# A minibinder against a VRR-NUC domain-containing protein

Target, a VRR-NUC domain-containing protein or one domain of it: MTPAALLRLMTRPFLAPTLKLGPEDRICIEFANRLRAWTLEGRPVAVWSHIGNEIGGGTKNANIRYAIAKALGMITGASDYVFLWPGGSAALEAKAPKGVQTAGQTDFEAWCTARGVPYRIMRSADEGEAILREMGVLK

Starting binder, 88 residues: GRNFKSIEDVLEALLEGIENGESSDVLVEILNDGISLIQDAISKGPENPFLAVALIHIVNLIISDEFSEDDRELVRDALKEQIELLRQ

In silico complex, binder last:
């Protein structure tokens, strides 16, 4: 059972402050909205977080963001979402419908594969849902 | 800078800072002082998924540009919850 305060953190409403949204940002926003709703319904068997991977993007506290990404075994261009459960983990990356992985994302995928960590790509929120069901994370 | 001995000590310092009304800059200093313990706890996520995910959310809120009073209350409650879980 997910602890109550953690549940509130995971389901916290996100107010998007920027209007500069690419196709991947729109997928991430829709998926996050669904994921919060599923979490309130008790459907995911994992705890999760969106990972901000903006190393070198000129924002303050980039060193802290990098330290967290490094702890998750990520390199530049790593996943948009991490899912954790007892004894397991998975990474989920959002890509535009015709988007290609960067070299950094390809390297991270290889890192995940070598260690038996599932790494999946979603090109829509519907695909993200199907992936989570296939993995047994969403019941 | 502070030399924390455990992740529990980092959580307690953050909680104290929140309860004392310290600025986000002070909380960030605590994060920097405890960053290797935070990294260690997150890297062991499958062993303690609640702590790892809670830390990711807590850190992201503290370092965000808009760390609101509502966010402070969420972080305060999550810190208390994780400290209690660690003491079990």
């Amino acid at each position: 059972m997910t602890p109550a305060a953690l549940l509130r953190l995971m389901t916290r409403p996100f107010l998007a402050p920027t209007l500069k949204l690419g196709p991947e940002d729109r997928i991430c926003i829709e998926f996050a909205n669904r994921l919060r709703a599923w979490t309130l319904e008790g459907r995911p068997v994992a705890v999760w977080s969106h990972i901000g991977n903006e190393i070198g993007g000129g924002t303050k506290n980039a060193n802290i963001r990098y330290a967290i990404a490094k702890a998750l075994g990520m390199i530049t261009g790593a996943s948009d979402y991490v899912f954790l459960w007892p004894g397991g983990s998975a990474a989920l990356e959002a890509k535009a419908p015709k988007g290609v992985q960067t070299a950094g994302q390809t390297d991270f995928e290889a890192w995940c594969t070598a260690r038996g960590v599932p790494y999946r790509i979603m090109r829509s929120a519907d695909e993200g849902e199907a992936i989570l069901r296939e993995m047994g994370v969403l019941k | 800078g502070r030399n924390f001995k455990s992740i529990e000590d980092v959580l307690e310092a953050l909680l104290e800072g929140i309860e004392n009304g310290e600025s986000s800059d002070v909380l960030v200093e605590i994060l920097n002082d405890g960053i290797s313990l935070i990294q260690d706890a997150i890297s062991k996520g499958p062993e303690n998924p609640f702590l790892a995910v809670a830390l990711i959310h807590i850190v992201n809120l503290i370092i965000s540009d808009e760390f609101s009073e509502d966010d402070r209350e969420l972080v305060r409650d999550a810190l208390k919850e994780q400290i209690e879980l660690l003491r079990q």

The site spanned the target's N-terminal helix, a strand running through Val47 to His50, and a helix bearing Ile64 and Ile68. Binder helix 3 lay along the strand, flanked by helices 2 and 4. All structures and binding outcomes here were computed, and none was measured experimentally.

Each variant was built on and compared with the template, the best design up to that point. Substitutions always refer to the binder.

## Along the target's strand

Gln39Ala with Asn60Gln made the starting design more likely to bind, by the model, and this variant became the template. Binder Asn60 had only grazed the target, whereas glutamine, one methylene longer, hydrogen-bonded to the backbone of target His50 and Gly52. Ala39 gave up a hydrogen bond to the backbone of target Ala67. The added reach at 60 plausibly outweighed that loss, although neither substitution was tested alone.

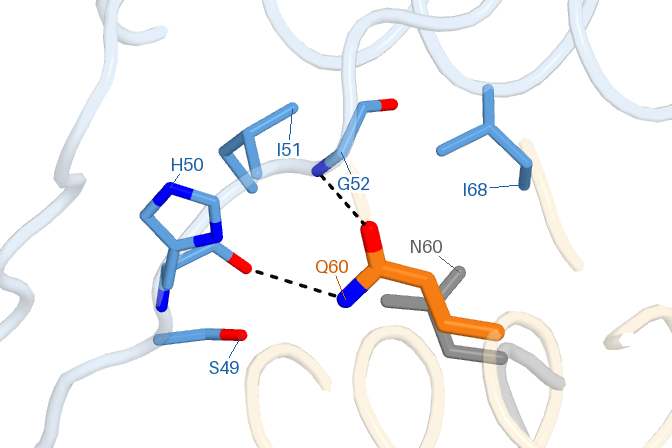
Asn60Gln beside target Ser49, His50 and Gly52, with the old side chain gray, the new one orange and target residues blue. Here and below, any dashes link polar atoms that lie close in one sampled model; the text follows the consensus of the predictions, so the two can differ.

His57Asn and Gln60Asn left the binder far less likely to bind in the model. Binder His57 had rested against target Leu9, Met10 and Ser49 while hydrogen-bonding to the Trp48 backbone. Asparagine kept the Leu9 contact and bonded to Ser49, but lost Met10 and Trp48. With the backbone bonds from position 60 also gone, helix 3 probably had too little polar anchorage.

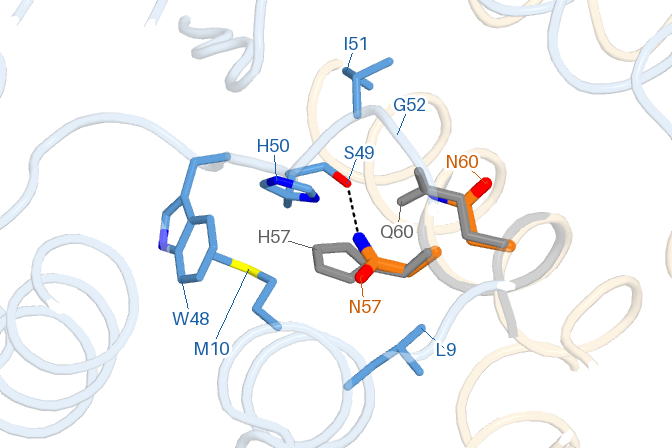
His57Asn and Gln60Asn near target Leu9, Met10 and Trp48 through Gly52.

## The target's N-terminus and the neighboring hydrophobic patch

A variant carrying Ala39Asn, Phe50Ile and Glu81Asp was about as likely to bind as the template, by the model, and was not kept. Binder Phe50 had covered target Thr2, Pro3, Leu6 and Val47; isoleucine reached only Pro3. Of the glutamate's bonds to the backbone of target Ala4, Ala5 and Leu6, Asp81 retained just the one to Ala5. Gains may have offset these losses, as binder Asn39 met target Ile75, and binder Ser24 and Asp25 engaged target Arg65.

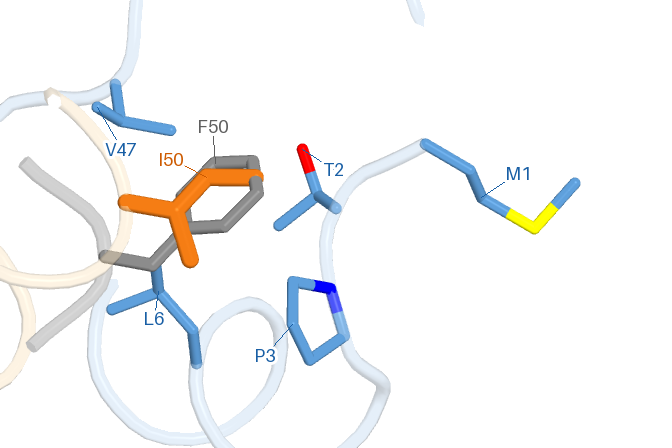
Phe50Ile near target Thr2, Pro3, Leu6 and Val47.

With Asn32Tyr, Phe50Tyr and Val53Ile, the model judged binding more likely, and the variant became the template. Binder Tyr32 traded a hydrogen bond to target Asn63 for nonpolar contact extending from Ile64 to Ile68. Tyr50 preserved the phenylalanine's contacts, and its hydroxyl allowed a bond to the backbone of target Met1. Ile53 added target Met10 to the Val47, Trp48 and Leu84 that valine had touched. Binder Ser24 and Asp25 also engaged target Arg65. Fuller coverage of hydrophobic surface was a reasonable explanation, though no single substitution could be credited.

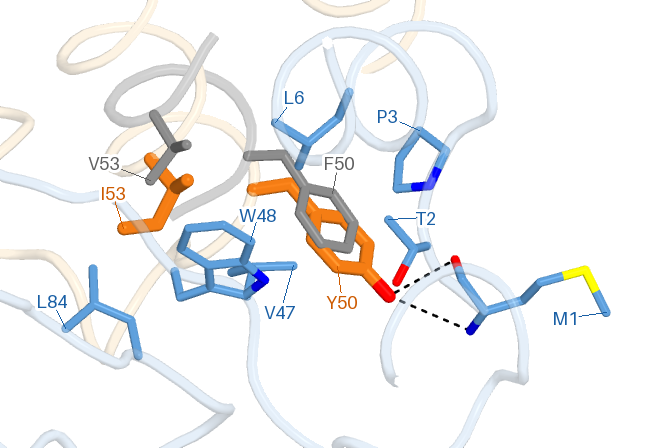
Val53Ile and Phe50Tyr among target Met1, Pro3, Leu6, Val47, Trp48 and Leu84.

## The middle of helix 3

Ile53Val together with Gln60Asn lowered the modelled likelihood of binding. Each removed one carbon. Binder Val53 fell short of target Met10, and Asn60 lost the glutamine's hydrogen bonds to target Ser49, His50 and Gly52, along with close contact with Leu72. Side-chain length appeared to matter at one or both positions.

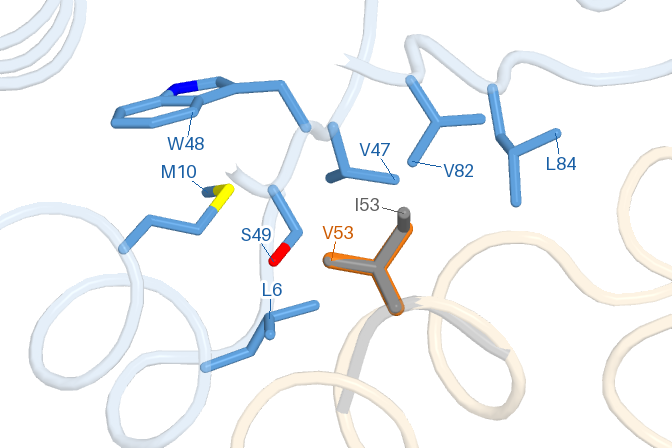
Ile53Val beside target Met10, Val47, Trp48 and Leu84.

The combination of Ile53Val, Gln60Asn and Ile63Met was also less likely to bind than the template, by the model. Val53 again missed target Met10, and Asn60 bonded only to the His50 backbone. Binder Ile63 had nestled among target Ile55, Arg65, Ile68 and Ala69. Methionine stayed against Arg65 and Ile68 and gained a main-chain bond to Gly56, which evidently did not make up for the losses.

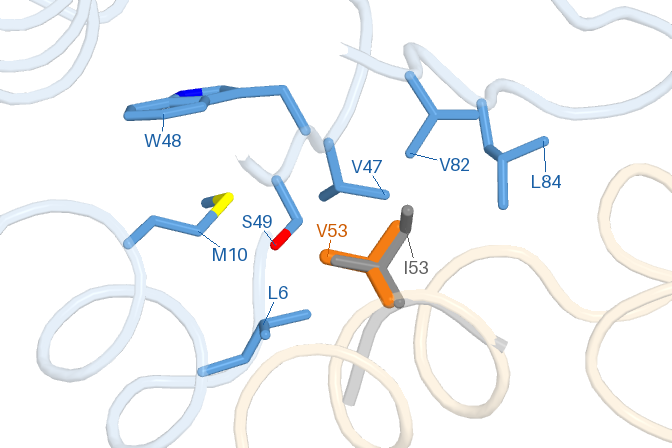
Ile53Val with target Leu6, Met10, Val47 and Leu84.

The model rated a variant with Gln60Lys and Leu79Asn less likely to bind. Lysine kept a bond to the backbone of target His50 but lost Ser49, Gly52 and Leu72. An amide can both donate and accept hydrogen bonds, whereas lysine's amino group only donates, which may have suited this site less well. Binder position 79 had no lasting target contact in either form, but a polar residue there could have unsettled the binder's own fold.

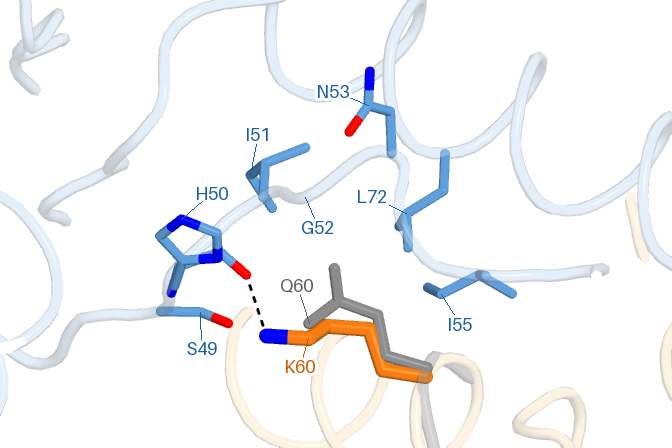
Gln60Lys near target Ser49, His50, Gly52 and Leu72.

## Helices 4 and 2 on the flanks

Glu81Val and Leu85Ile made binding less likely, according to the model. Binder Glu81 had capped the start of the target's first helix, where exposed backbone NH groups favor a carboxylate. Valine still touched target Pro3 and Ala5 but could not accept those hydrogen bonds, and Ile85 drew away from Pro3. Since the earlier Asp81 variant had held level with a partial cap, complete loss of the cap was a plausible cause.

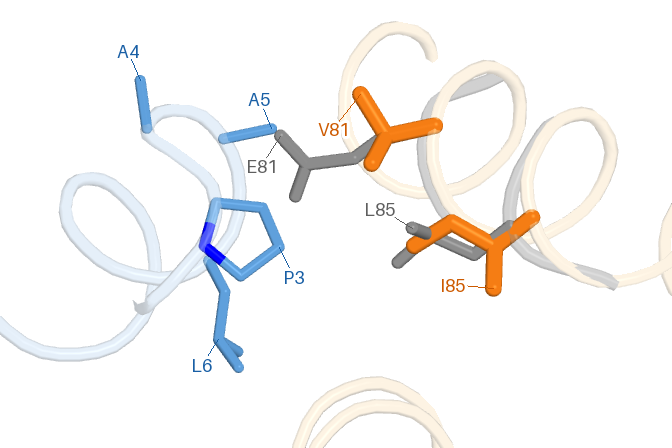
Glu81Val and Leu85Ile at target Pro3, Ala4, Ala5 and Leu6.

For Ser24Gly, Asp25Arg and Ile53Val, the prediction was a lower likelihood of binding. Binder Ser24 had hydrogen-bonded to target Arg65, and Asp25 had formed a salt bridge with it while touching Lys60. Neither replacement held any persistent contact: glycine lacks a side chain, and arginine presumably faced repulsion from this basic patch. Val53 again lost target Met10, so the cost could not be assigned to helix 2 alone.

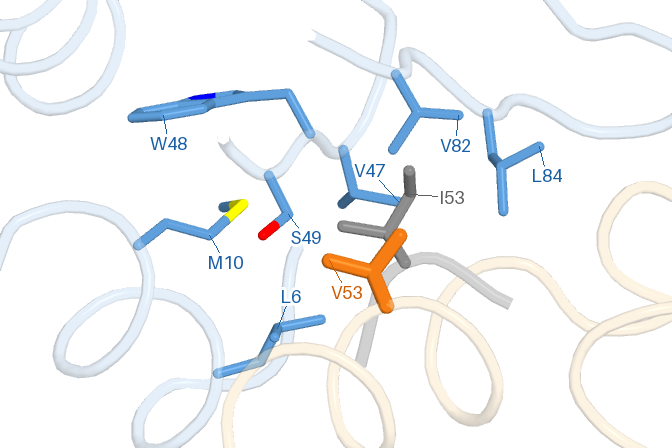
Ile53Val facing target Met10, Val47, Trp48 and Leu84.

## Position 53 and the surrounding face

Tyr50Phe, Ile53Phe and Ile63Ala produced a variant far less likely to bind, by the model. It could not be placed reliably on the target, so its contacts were unknown. Phenylalanine at 50 had been accommodated in earlier templates. The likelier explanations were crowding by a ring at 53, where isoleucine had fitted against target Val47 and Leu84, or loss of the hydrophobic bulk that binder Ile63 had supplied beside target Ile55 and Ile68.

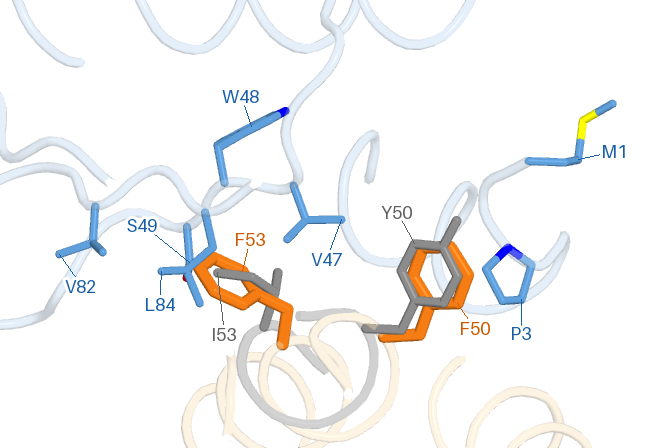
Ile53Phe and Tyr50Phe near target Met1, Pro3, Val47, Trp48 and Leu84.

Modelled binding became much less likely with Ile53Ala, Asp65Phe and Ala78Ile, and the binder's position was too uncertain to interpret. In the template, binder Ile53 had occupied the hydrophobic patch, Asp65 had lain in a loop against target Gly56, and Ala78 had touched target Leu9. A cavity at 53 or excess bulk at the other positions might have been responsible.

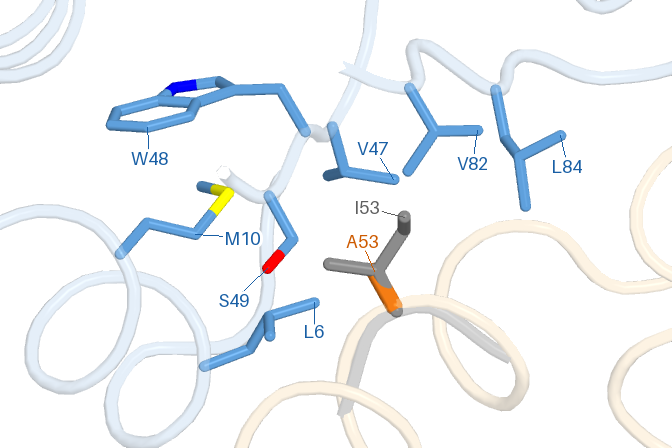
Ile53Ala near target Met10, Val47 and Leu84, with the variant superimposed on the earlier design's pose.

A variant combining Ile53Val, His57Lys and Gln60Asn was less likely to bind in the model. Binder Lys57 maintained contact with target Leu9, Met10 and Ser49 but lost the histidine's hydrogen bonds to Arg12 and the Trp48 backbone. Val53 and Asn60 again fell short of target Met10 and the polar partners along the strand. That pair had already been unfavorable without lysine, leaving its own effect unclear.

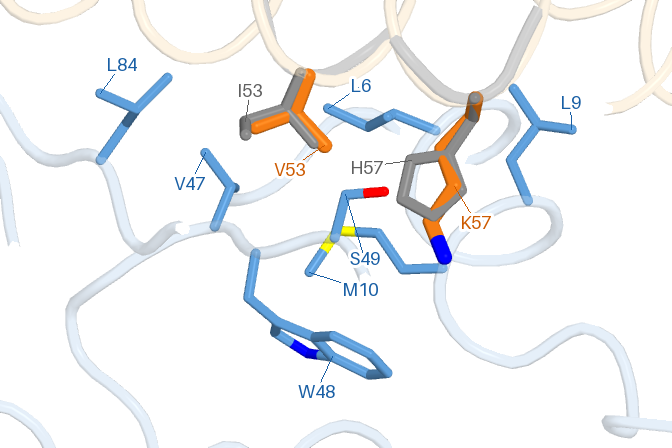
Ile53Val and His57Lys beside target Leu9, Met10, Val47, Trp48 and Ser49.

Asp25Phe with Gln60Glu reduced the likelihood of binding, by the model. Binder Phe25 lost hold of target Lys60 and Arg65. Glu60 formed its own salt bridge with Arg65 but abandoned Ser49, His50 and Gly52. Glutamate matches glutamine in size yet cannot donate hydrogen bonds when ionized, suggesting that position 60 needed the amide as well as the length.

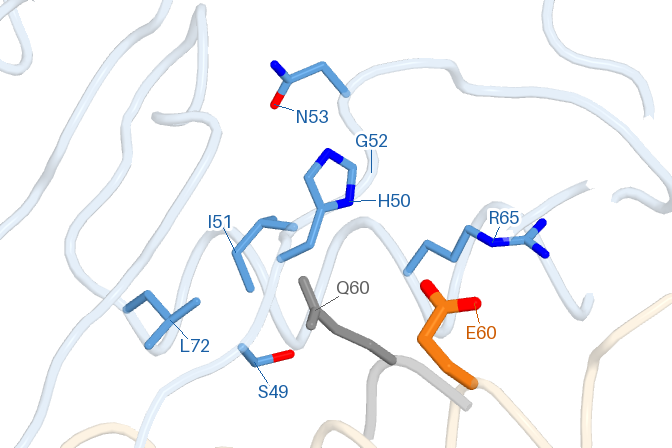
Gln60Glu with target Ser49, His50, Gly52 and Arg65.

When Val28Ala, Ile53Ala and His57Met were introduced, the model again found binding less likely. Binder Ala28 lost target Ile64, and Ala53 touched only Val47. Met57 lay against target Leu9 and Met10 without the histidine's hydrogen bonds. Thinner hydrophobic contact and lost polar bonds may both have contributed. This variant still docked, so alanine at 53 was probably not the whole reason for the earlier uncertain placement.

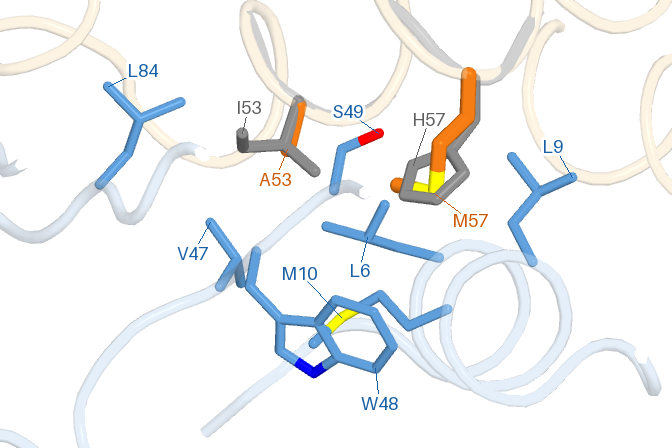
His57Met and Ile53Ala near target Leu9, Met10, Val47, Trp48 and Leu84.

## The rim of the site

Pro46Leu and Ala54Trp gave a variant that was less likely to bind, by the model. Binder Pro46 had fitted against target Gly87 and Gly88, with a main-chain hydrogen bond to Gly87; leucine kept only the Gly88 contact. Trp54 reached target Leu6 and Leu9, which alanine had merely brushed. However, binder Ile53 lost target Met10, and binder His57 and Leu74 lost target Arg12. The large indole may have displaced its neighbors, although the altered loop contact could also have mattered.

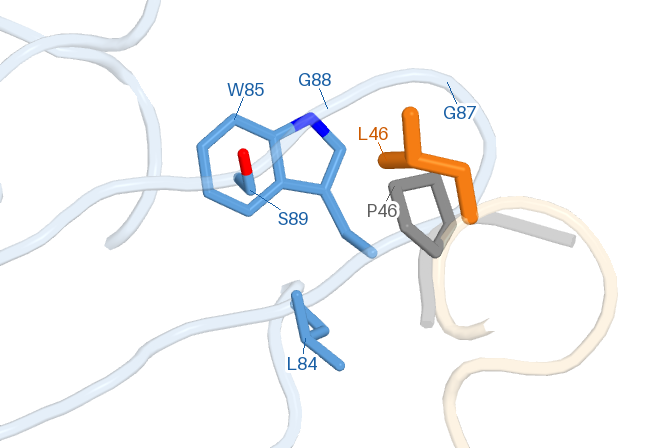
Pro46Leu beside target Trp85, Gly87 and Gly88.

Val28Tyr and Glu29Met left the modelled likelihood of binding essentially unchanged, and the template was retained. Binder Tyr28 added target Asn61 to the valine's contacts with Ile64 and Arg65, while position 29 remained peripheral. Binder Ser24 and Asp25 lost their bonds to target Arg65, suggesting that those bonds were replaceable.

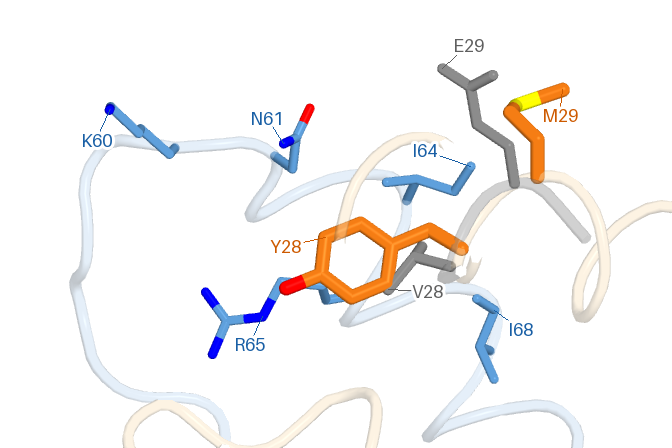
Val28Tyr and Glu29Met near target Asn61, Ile64 and Arg65.

With Ser24Glu and Leu74Phe, binding was about as likely as before, by the model, and neither was carried forward. Binder Glu24 replaced a hydrogen bond to target Arg65 with a salt bridge. Phe74 added target Leu9 to the leucine's contacts with Arg8 and Arg12, but binder Ala78 lost Leu9. The ring may simply have redistributed contact, and exposed salt bridges often contribute little.

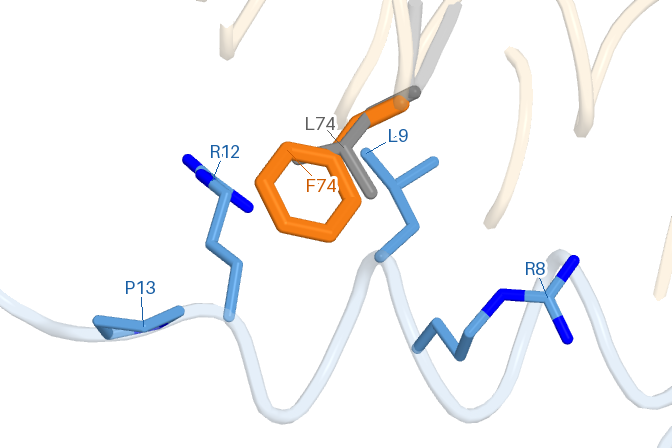
Leu74Phe against target Arg8, Leu9 and Arg12.

## The assembled interface

The best design carried Asn32Tyr, Gln39Ala, Phe50Tyr, Val53Ile and Asn60Gln. By the model, it was far more likely to bind than the starting design, and its interface was predicted with confidence.

Its sequence: GRNFKSIEDVLEALLEGIENGESSDVLVEILYDGISLIADAISKGPENPYLAIALIHIVQLIISDEFSEDDRELVRDALKEQIELLRQ

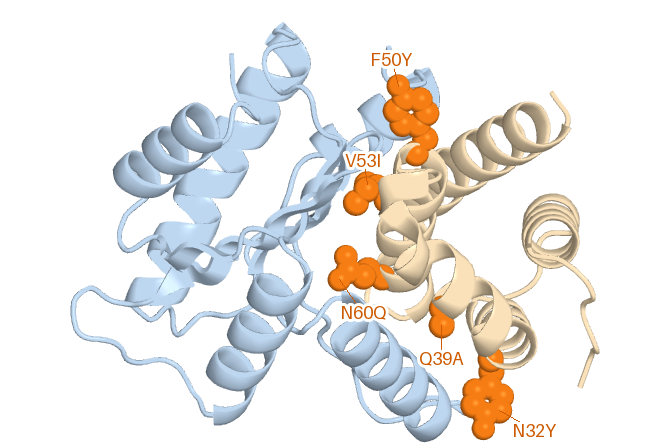
The whole final complex, with the target pale blue, the binder pale orange and side chains that differ from the start as orange spheres.

Because substitutions always came in groups, preferences at single positions remained inferences. The predictions favored an interface carried by binder helix 3: isoleucine at 53 against target Met10, Val47, Trp48 and Leu84; histidine at 57, combining ring contact with a bond to the target's Trp48 backbone; and the long, neutral amide of glutamine at 60 for target Ser49, His50 and Gly52.

Around this core, the favored design placed tyrosine at binder position 50 over the target's N-terminus, tyrosine at 32 and isoleucine at 63 against target Ile68, a carboxylate at 81 to cap the target's first helix, and proline at 46 beside its Gly87 loop. Binder positions 24, 28, 29 and 74 tolerated some variation. The predictions argued against smaller or aromatic residues at 53, replacing His57, shortening or charging position 60, removing the acid at 25 or 81, and adding bulk at 54 that might cost neighboring residues their contacts.